# Shaping an antibody against glucose-inhibited division protein A

The target is glucose-inhibited division protein A from Enterobacteriaceae, possibly a single domain of it. Its site combines a helical surface with neighbouring loops, and the binder is an antibody Fv.

Target sequence: MRSKSSWRNENTLLPATLDYRQVSGLSNEVIAKLNDHKPASIGQASRISGVTPAAISILLVWLKKQGMLRRSA

Starting design: VH: QVQLQQPGADLVRPGVSVKLSCKASGYTFTNHDMNWVKQRPGQGLEWIGMISPSRDFTRLSQKFKDKATLTVDKSSSTAYMQLSSPTSEDSAVYYCARERGPSFALDYWGQGTLVTVSA VL: DIVLTQSPASLTVSLGQRATISCRASKSVDVGILSVLEWYQQKPGQPPKLLIYRASNLESGIPARFSGSGSRTDFTLTINPVEADDVATYYCQQLADLPDTFGGGTKLEIK

A model of the two together, with the target as the first chain:
């Protein structure tokens, strides 16, 4: 288990309208949880039960490639 | 079956722009980014850029920002790359390659188009 | 830009032996817990073919004699045992940081 600061990207914003089916590499369970919760940030997403560190890594790579990496102030 | 169809060859005069096509089939075109890769004869692989069909969003390597333009036609599931002002340095095989997703693995490749820019 | 340095540039092995190909990155290619590094095989006149994704995951349809290992900056592709069909050039690729970059390639020959 990591401390609250172990997620260097926890303040990274997630688009409110993102359909997580677009993020190839996520399991169907993770897609459903992310679409249901609509988390505002990587930090919020990481705290959803069933959203694994691997899923967060995949999402971060996807956001970077899509030019969507943004941080909250 | 996933397929990316590219014309085998294109003979191009210097300075005359050419538009290369990549017709995708066997998958939902808008679910996967399309990448373009250059390979000069006997040389290694060079990433040109990518286009996300669902967002019509592109990224180009800095080397190609004034050379290549990436577009898609979603209705025909076809990706395009236009080479502007070709020179002999642009003579190469150009591949389109589908991206699996966040890992950016290029899991399916076209056969490549050999572009020859006449001297 | 992340530079990928492959070694050796070429390598000659006997049938049935082990081939080991190295890819070293100028910066870590890890994002979170994943290493974003791929391996491709390319035979003359053909497009590259995906072998290994995310450092160590064998692509469907690729023989188990291919394996990948490593993390951060140091990665290895292993072919064991080497077969005649493995004569090719092998490339690593990273996409942890844009732009995408490929290694310079390693040509495998069989004596």
């Amino acid at each position: 288990m990591r401390s609250k600061s172990s997620w260097r990207n926890e303040n990274t914003l997630l688009p409110a309208t993102l359909d997580y089916r677009q993020v190839s590499g996520l399991s169907n369970e993770v897609i459903a949880k992310l679409n249901d919760h609509k988390p505002a940030s990587i930090g919020q997403a990481s705290r959803i039960s069933g959203v694994t560190p691997a899923a967060i890594s995949i999402l971060l790579v996807w956001l970077k490639k899509q030019g969507m990496l943004r941080r909250s102030a | 079956q996933v397929q990316l169809q590219q014309p085998g060859a294109d003979l191009v005069r210097p300075g005359v722009s050419v538009k290369l096509s990549c017709k995708a089939s066997g998958y939902t075109f808008t679910n996967h980014d399309m990448n373009w890769v250059k390979q000069r004869p006997g040389q290694g692989l060079e990433w040109i850029g990518m286009i996300s069909p669902s967002r019509d969003f592109t990224r180009l390597s800095q080397k190609f920002k004034d050379k290549a333009t990436l577009t898609v036609d979603k209705s025909s599931s076809t990706a395009y790359m236009q080479l502007s002002s070709p020179t002999s340095e642009d003579s190469a095989v150009y591949y389109c390659a589908r991206e699996r997703g966040p890992s950016f693995a290029l899991d399916y490749w076209g056969q490549g188009t050999l572009v020859t820019v006449s001297a | 830009d992340i530079v990928l340095t492959q070694s050796p540039a070429s390598l000659t092995v006997s049938l049935g032996q082990r081939a080991t190909i190295s890819c070293r990155a100028s910066k870590s290619v890890d994002v979170g817990i994943l290493s974003v590094l791929e391996w491709y095989q390319q035979k003359p006149g053909q497009p590259p073919k995906l072998l290994i994704y995310r450092a160590s995951n064998l692509e469907s349809g690729i023989p188990a004699r291919f394996s990948g290992s490593g993390s951060r900056t140091d990665f290895t592709l292993t072919i064991n045992p080497v077969e005649a069909d493995d004569v090719a050039t092998y490339y690593c690729q990273q996409l942890a940081d844009l732009p995408d970059t490929f290694g310079g390639g390693t040509k495998l020959e069989i004596k």

Along the site's helical stretch, A54, I58, L60 and V61 offer nonpolar surface around S57, followed by the polar K64, K65 and Q66. S24 and G25 lie in a nearby loop.

Binder residues are marked HC (heavy chain) or LC (light chain), and unmarked residues are the target's. Numbering runs sequentially along each chain. All structures and outcomes are computed, with no experiment behind them. Each variant is built on, and compared with, the best design so far, called the reference.

## CDR-H3 and the light-chain loops

Does binding survive HC R100A/P102N intact?

Prediction: Yes, about unchanged, so the starting design remains the reference. In CDR-H3, HC A100 forms a backbone hydrogen bond to S24, which the arginine only grazes. HC N102 gives up the proline's packing against G25 and I58, and HC M50 loses K65. The gain and losses may cancel.

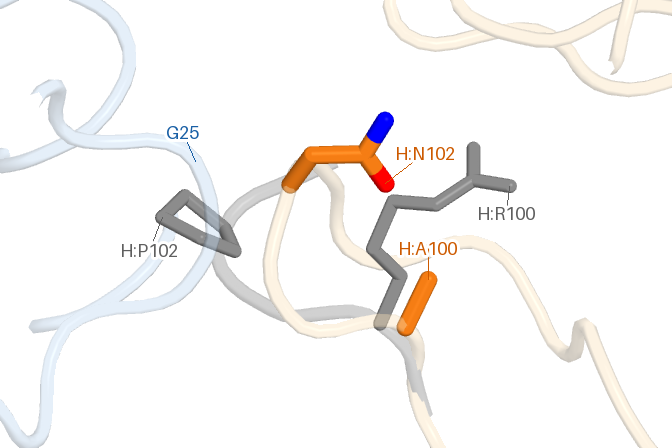
HC R100A/P102N near G25, with the old binder laid onto the new pose, old side chains gray, new ones orange and target residues blue. Here and below, any dashes link polar atoms that lie close in one sampled model; a bond that most other predictions lack is treated as absent in the text.

LC I33Y/A96Q: keep or toss, binding-wise?

Prediction: Toss; binding worsens. In the reference, LC I33 of CDR-L1 rests against P53 and A54 and makes a backbone hydrogen bond to S57, while LC A96 of CDR-L3 bonds similarly to K64. The variant cannot be placed reliably on the target. Crowding is plausible, but neither substitution can be singled out.

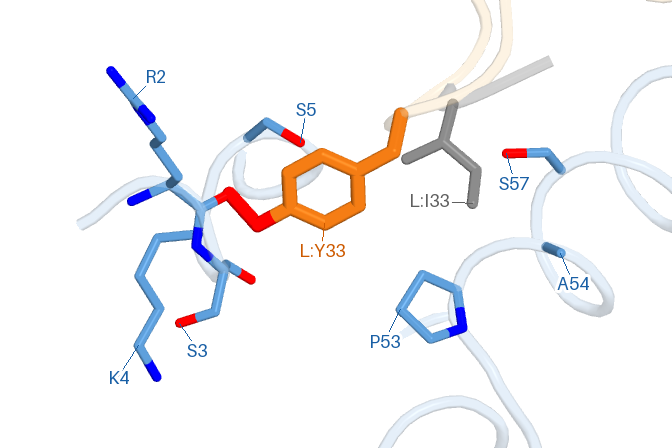
LC I33Y with target residues including P53, A54 and S57.

What verdict describes the binding consequence of LC L34F?

Prediction: Improvement. This CDR-L1 leucine meets only S57, whereas phenylalanine spans A54, S57 and I58. Covering more nonpolar helix surface apparently outweighs losing the LC V31 backbone hydrogen bond to S57 and the LC D100 salt bridge with K65. This variant becomes the reference.

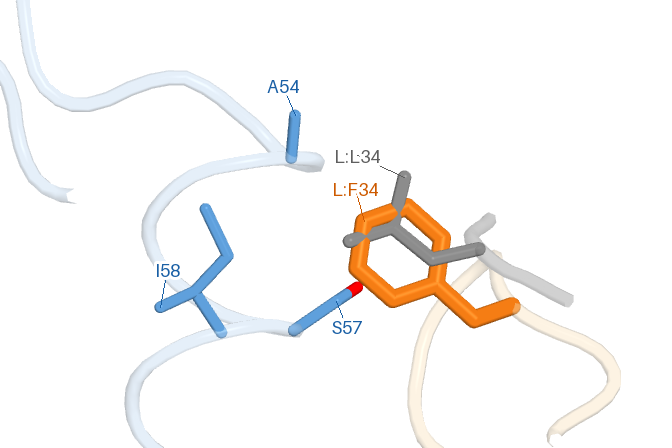
LC L34F beside A54, S57 and I58.

How does HC G101R affect affinity for the target?

Prediction: No discernible effect, and the reference stands. The CDR-H3 arginine lies against S24, which glycine only brushes. HC R55 gains a hydrogen bond to Q22, and LC D100 regains its salt bridge with K65. These added polar contacts may barely repay the cost of shedding water.

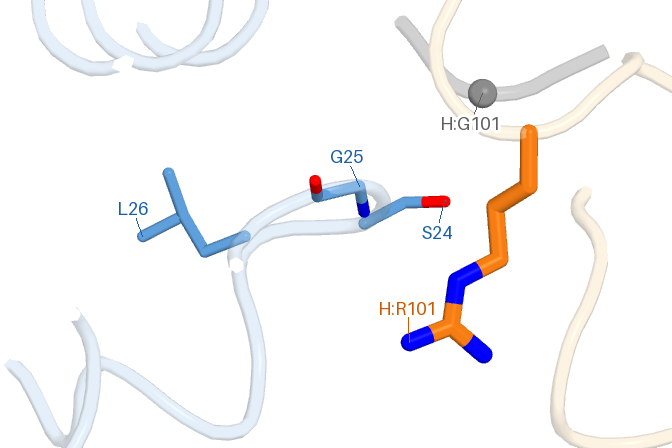
HC G101R beside S24, G25 and L26.

Does binding survive LC F34W intact?

Prediction: No, it weakens. Tryptophan holds S57 and I58 but loses A54, and HC F104 parts from K65. The return of the LC V31 hydrogen bond and LC D100 salt bridge does not compensate. The larger ring probably fits this patch less closely.

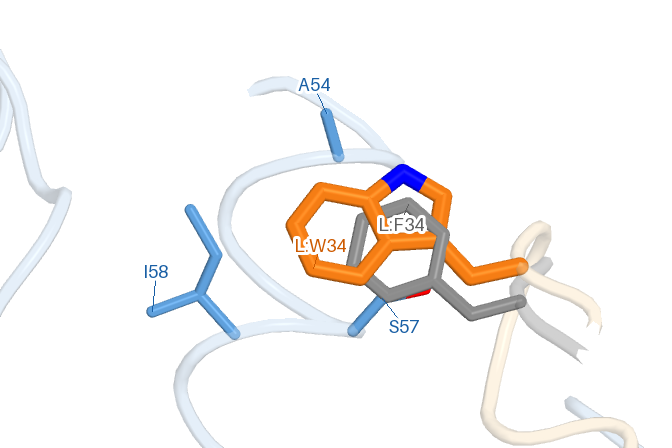
LC F34W beside A54, S57 and I58.

## The edges of the site

HC S54R: keep or toss?

Prediction: Either; binding is essentially unaffected, and serine stays. Neither residue at this CDR-H2 position makes lasting contact with the target, which likely explains the indifference. HC F104 loses its contact with K65 at no evident cost.

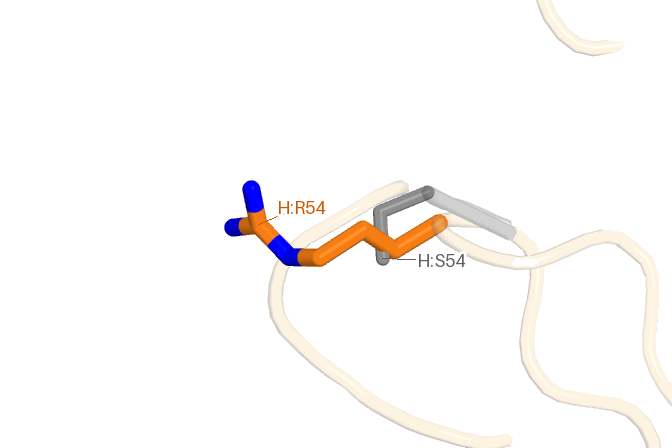
HC S54R, with no target residue close enough to draw.

What does HC P102N alone mean for binding?

Prediction: Improvement. Asparagine keeps G25 and releases I58, while HC F104 loses K65. Elsewhere, HC N31 gains a backbone hydrogen bond to S24 and HC R55 a hydrogen bond to Q22. Removing the rigid proline may let the heavy chain settle against the target loop. Context seems to matter, since the same substitution brings no gain alongside HC R100A and without LC L34F. The reference now carries LC L34F and HC P102N.

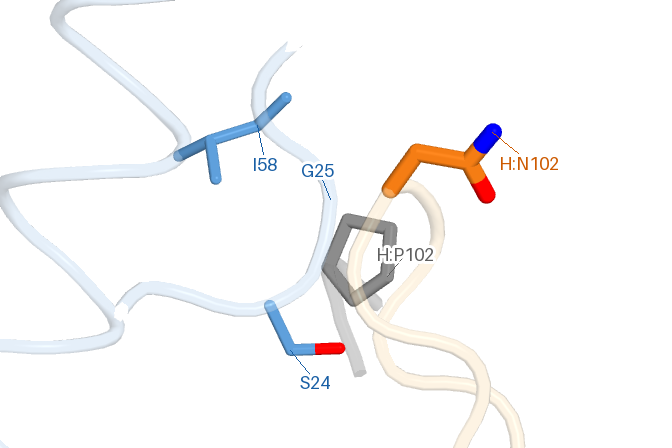
HC P102N beside S24, G25 and I58.

What is the effect of LC D97I on affinity?

Prediction: Affinity decreases. Both side chains at this CDR-L3 position only skim K64, so the contacts do not explain the result. Aspartate may offer longer-range attraction to the lysine that isoleucine cannot.

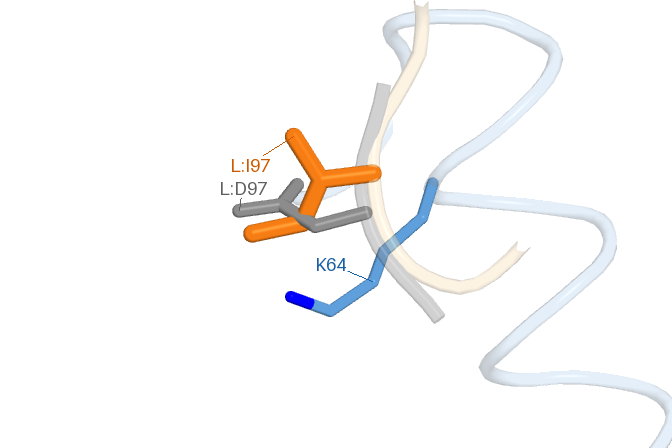
LC D97I near K64.

## Along the helix, from P53 to Q66

Does binding come through HC F57L/LC F34Y intact?

Prediction: No, it weakens. HC L57 in CDR-H2 still leans on Q66, while LC Y34 keeps A54 and S57 but loses I58. A hydroxyl may suit that nonpolar spot poorly, although the heavy-chain substitution could also be responsible.

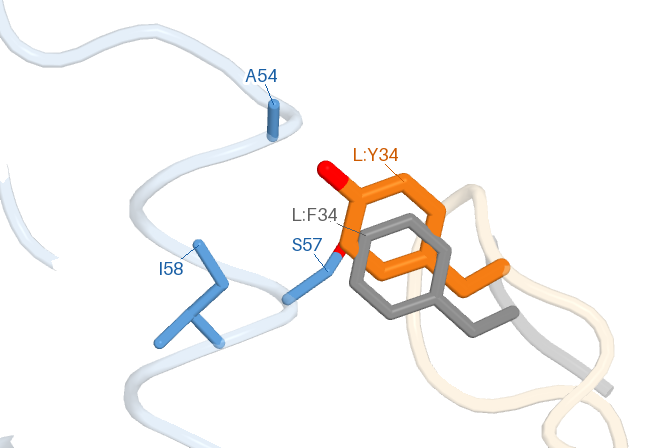
LC F34Y beside A54, S57 and I58.

LC F34I: keep or toss, as far as binding goes?

Prediction: Toss; binding worsens sharply. With the ring that covers A54, S57 and I58 gone, no dependable binding arrangement emerges. Isoleucine is shorter and branches near the backbone, so it probably cannot fill the same space.

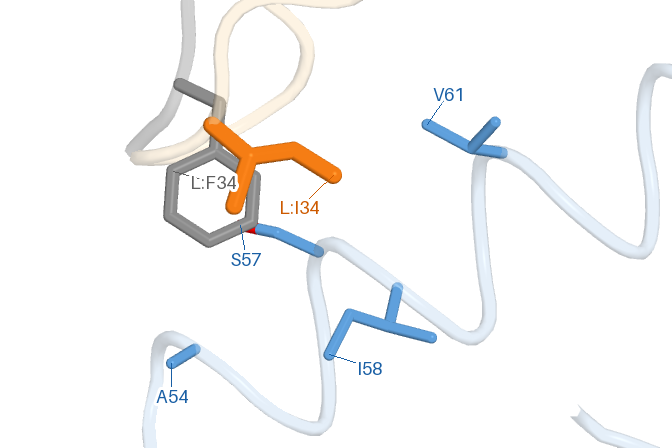
LC F34I with A54, S57, I58 and V61.

Which word sums up the binding consequence of HC F57P/LC I33V?

Prediction: Decline. LC V33 retains P53 and the backbone hydrogen bond to S57 but loses A54, and HC P57 hardly reaches Q66. HC R55 also loses its contact with Q22 and its hydrogen bond to Q66. In exchange, HC M50 meets K65 and HC R59 bonds to the Q66 backbone. Reduced packing at either substituted position could be the cause.

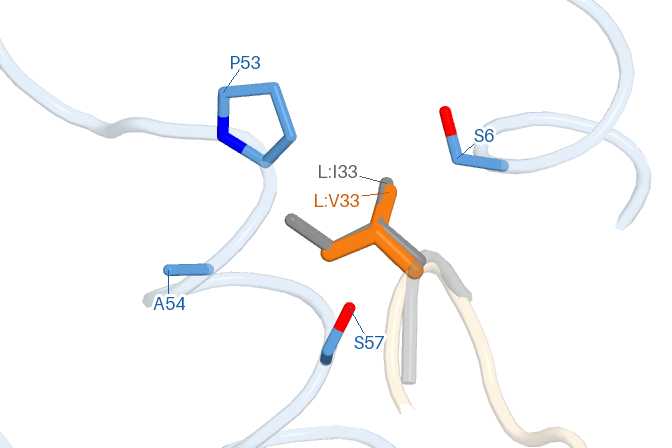
LC I33V with S6, P53, A54 and S57.

What does LC G32Q do to affinity?

Prediction: Affinity decreases. Glutamine presses against I56, S57 and L60, whereas glycine only brushes the last two, so the contacts alone do not explain the drop. Glycine may permit a CDR-L1 shape or a close approach that a side chain disturbs, even though LC V31 regains its backbone hydrogen bond to S57.

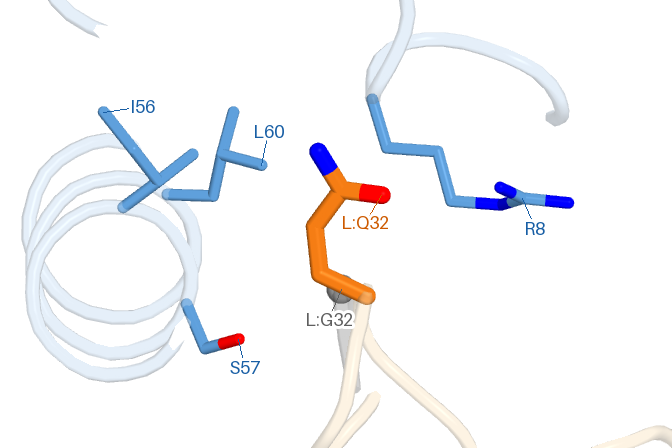
LC G32Q with R8, I56, S57 and L60.

Does binding survive HC F104L/LC A96D intact?

Prediction: No, it weakens greatly. In CDR-H3, HC F104 covers I58 and V61, while leucine shifts to V61 and K65. LC D96 trades a backbone hydrogen bond to K64 for a salt bridge. Farther away, HC N31 loses its bond to S24 and HC R55 lets go of Q22. Lost aromatic packing, the cost of burying a charge, or both may be to blame.

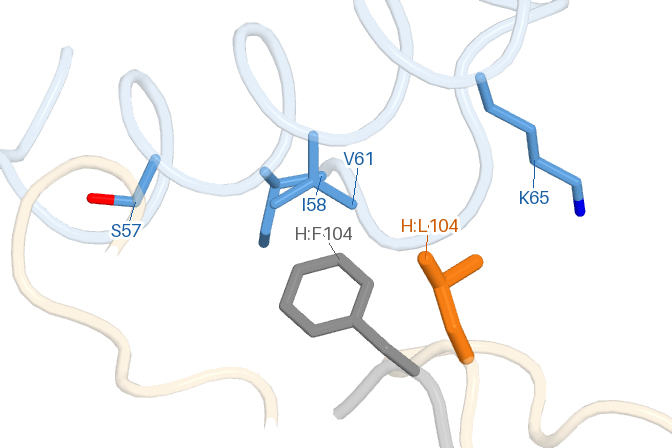
HC F104L with S57, I58, V61 and K65.

## The heavy chain at S24 and Q66

HC N31R/G101P: keep or toss?

Prediction: Keep; binding improves, and this variant becomes the reference. HC R31 in CDR-H1 preserves the backbone hydrogen bond to S24. HC P101 sits against S24, where glycine makes only glancing contact with S24, G25 and I58, and HC R55 loses W62. Proline may steady CDR-H3, but the credit cannot be divided between the substitutions.

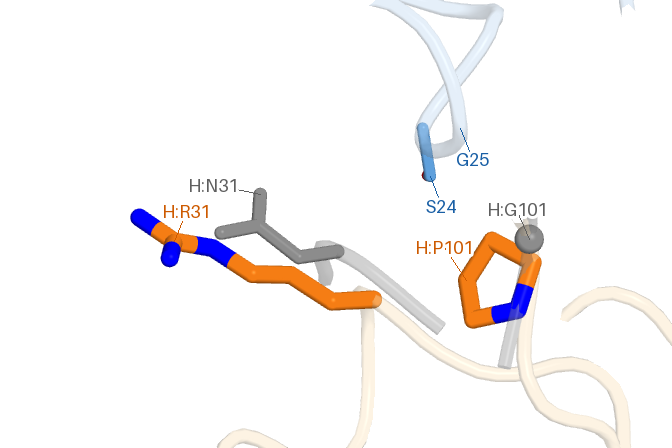
HC N31R/G101P beside S24 and G25.

What binding consequence does HC F57K have?

Prediction: None. Lysine replaces the ring's packing against Q66 with a hydrogen bond to that residue's backbone, and HC M50 picks up K65. The exchange appears roughly even, so the reference keeps phenylalanine.

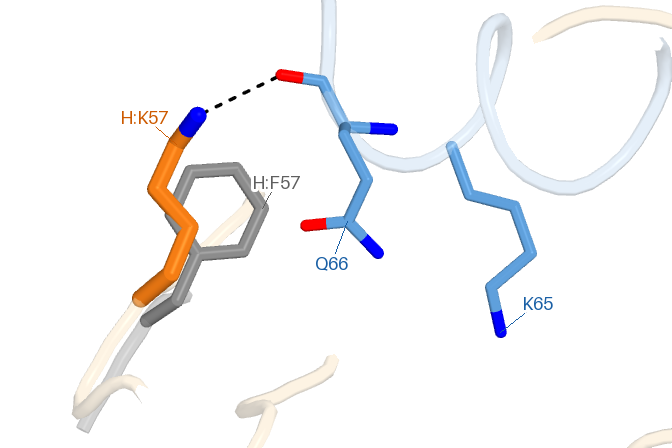
HC F57K beside K65 and Q66.

## The whole interface

The best design carries HC N31R/G101P/P102N and LC L34F. Its predicted binding is far better than that of the starting design, and its interface is modelled with moderate confidence.

Final design: VH: QVQLQQPGADLVRPGVSVKLSCKASGYTFTRHDMNWVKQRPGQGLEWIGMISPSRDFTRLSQKFKDKATLTVDKSSSTAYMQLSSPTSEDSAVYYCARERPNSFALDYWGQGTLVTVSA VL: DIVLTQSPASLTVSLGQRATISCRASKSVDVGIFSVLEWYQQKPGQPPKLLIYRASNLESGIPARFSGSGSRTDFTLTINPVEADDVATYYCQQLADLPDTFGGGTKLEIK

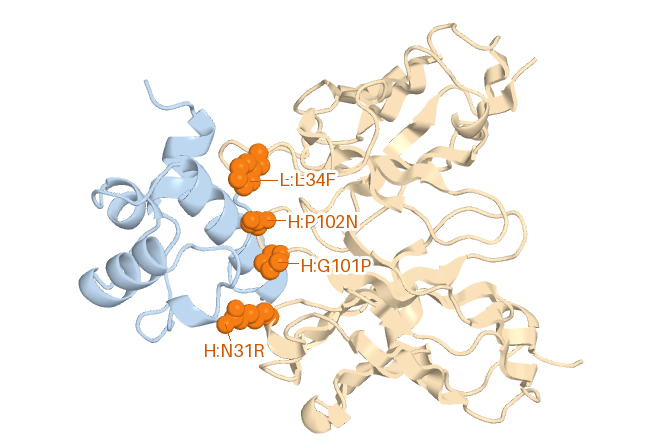
The final complex, with the target pale blue, the binder pale orange and side chains that differ from the start as orange spheres.

What does this target want from a binder?

The predictions favor closely fitted nonpolar side chains along the helix. The clearest preference is phenylalanine at LC 34, covering A54, S57 and I58, where leucine, tryptophan and especially isoleucine fare worse. Around it, LC I33 covers P53 and A54, LC V31 covers L60 and V61, and HC F104 covers I58 and V61.

At the polar end, the favored model pairs K65 with the acidic HC D33 and HC E99, although no variant tests them. LC A96 makes a backbone hydrogen bond to K64, and HC R55 and HC R59 hydrogen-bond to Q66, beside which HC 57 accepts phenylalanine or lysine. At the S24 loop, the predictions favor HC N102 together with the HC R31 and HC P101 pair.

They argue against glutamine in place of LC G32, isoleucine in place of LC D97, and the paired substitutions that alter LC I33, LC F34, LC A96 or HC F104. Extra contacts alone are an unreliable guide to predicted affinity; how well a side chain fits seems to matter more.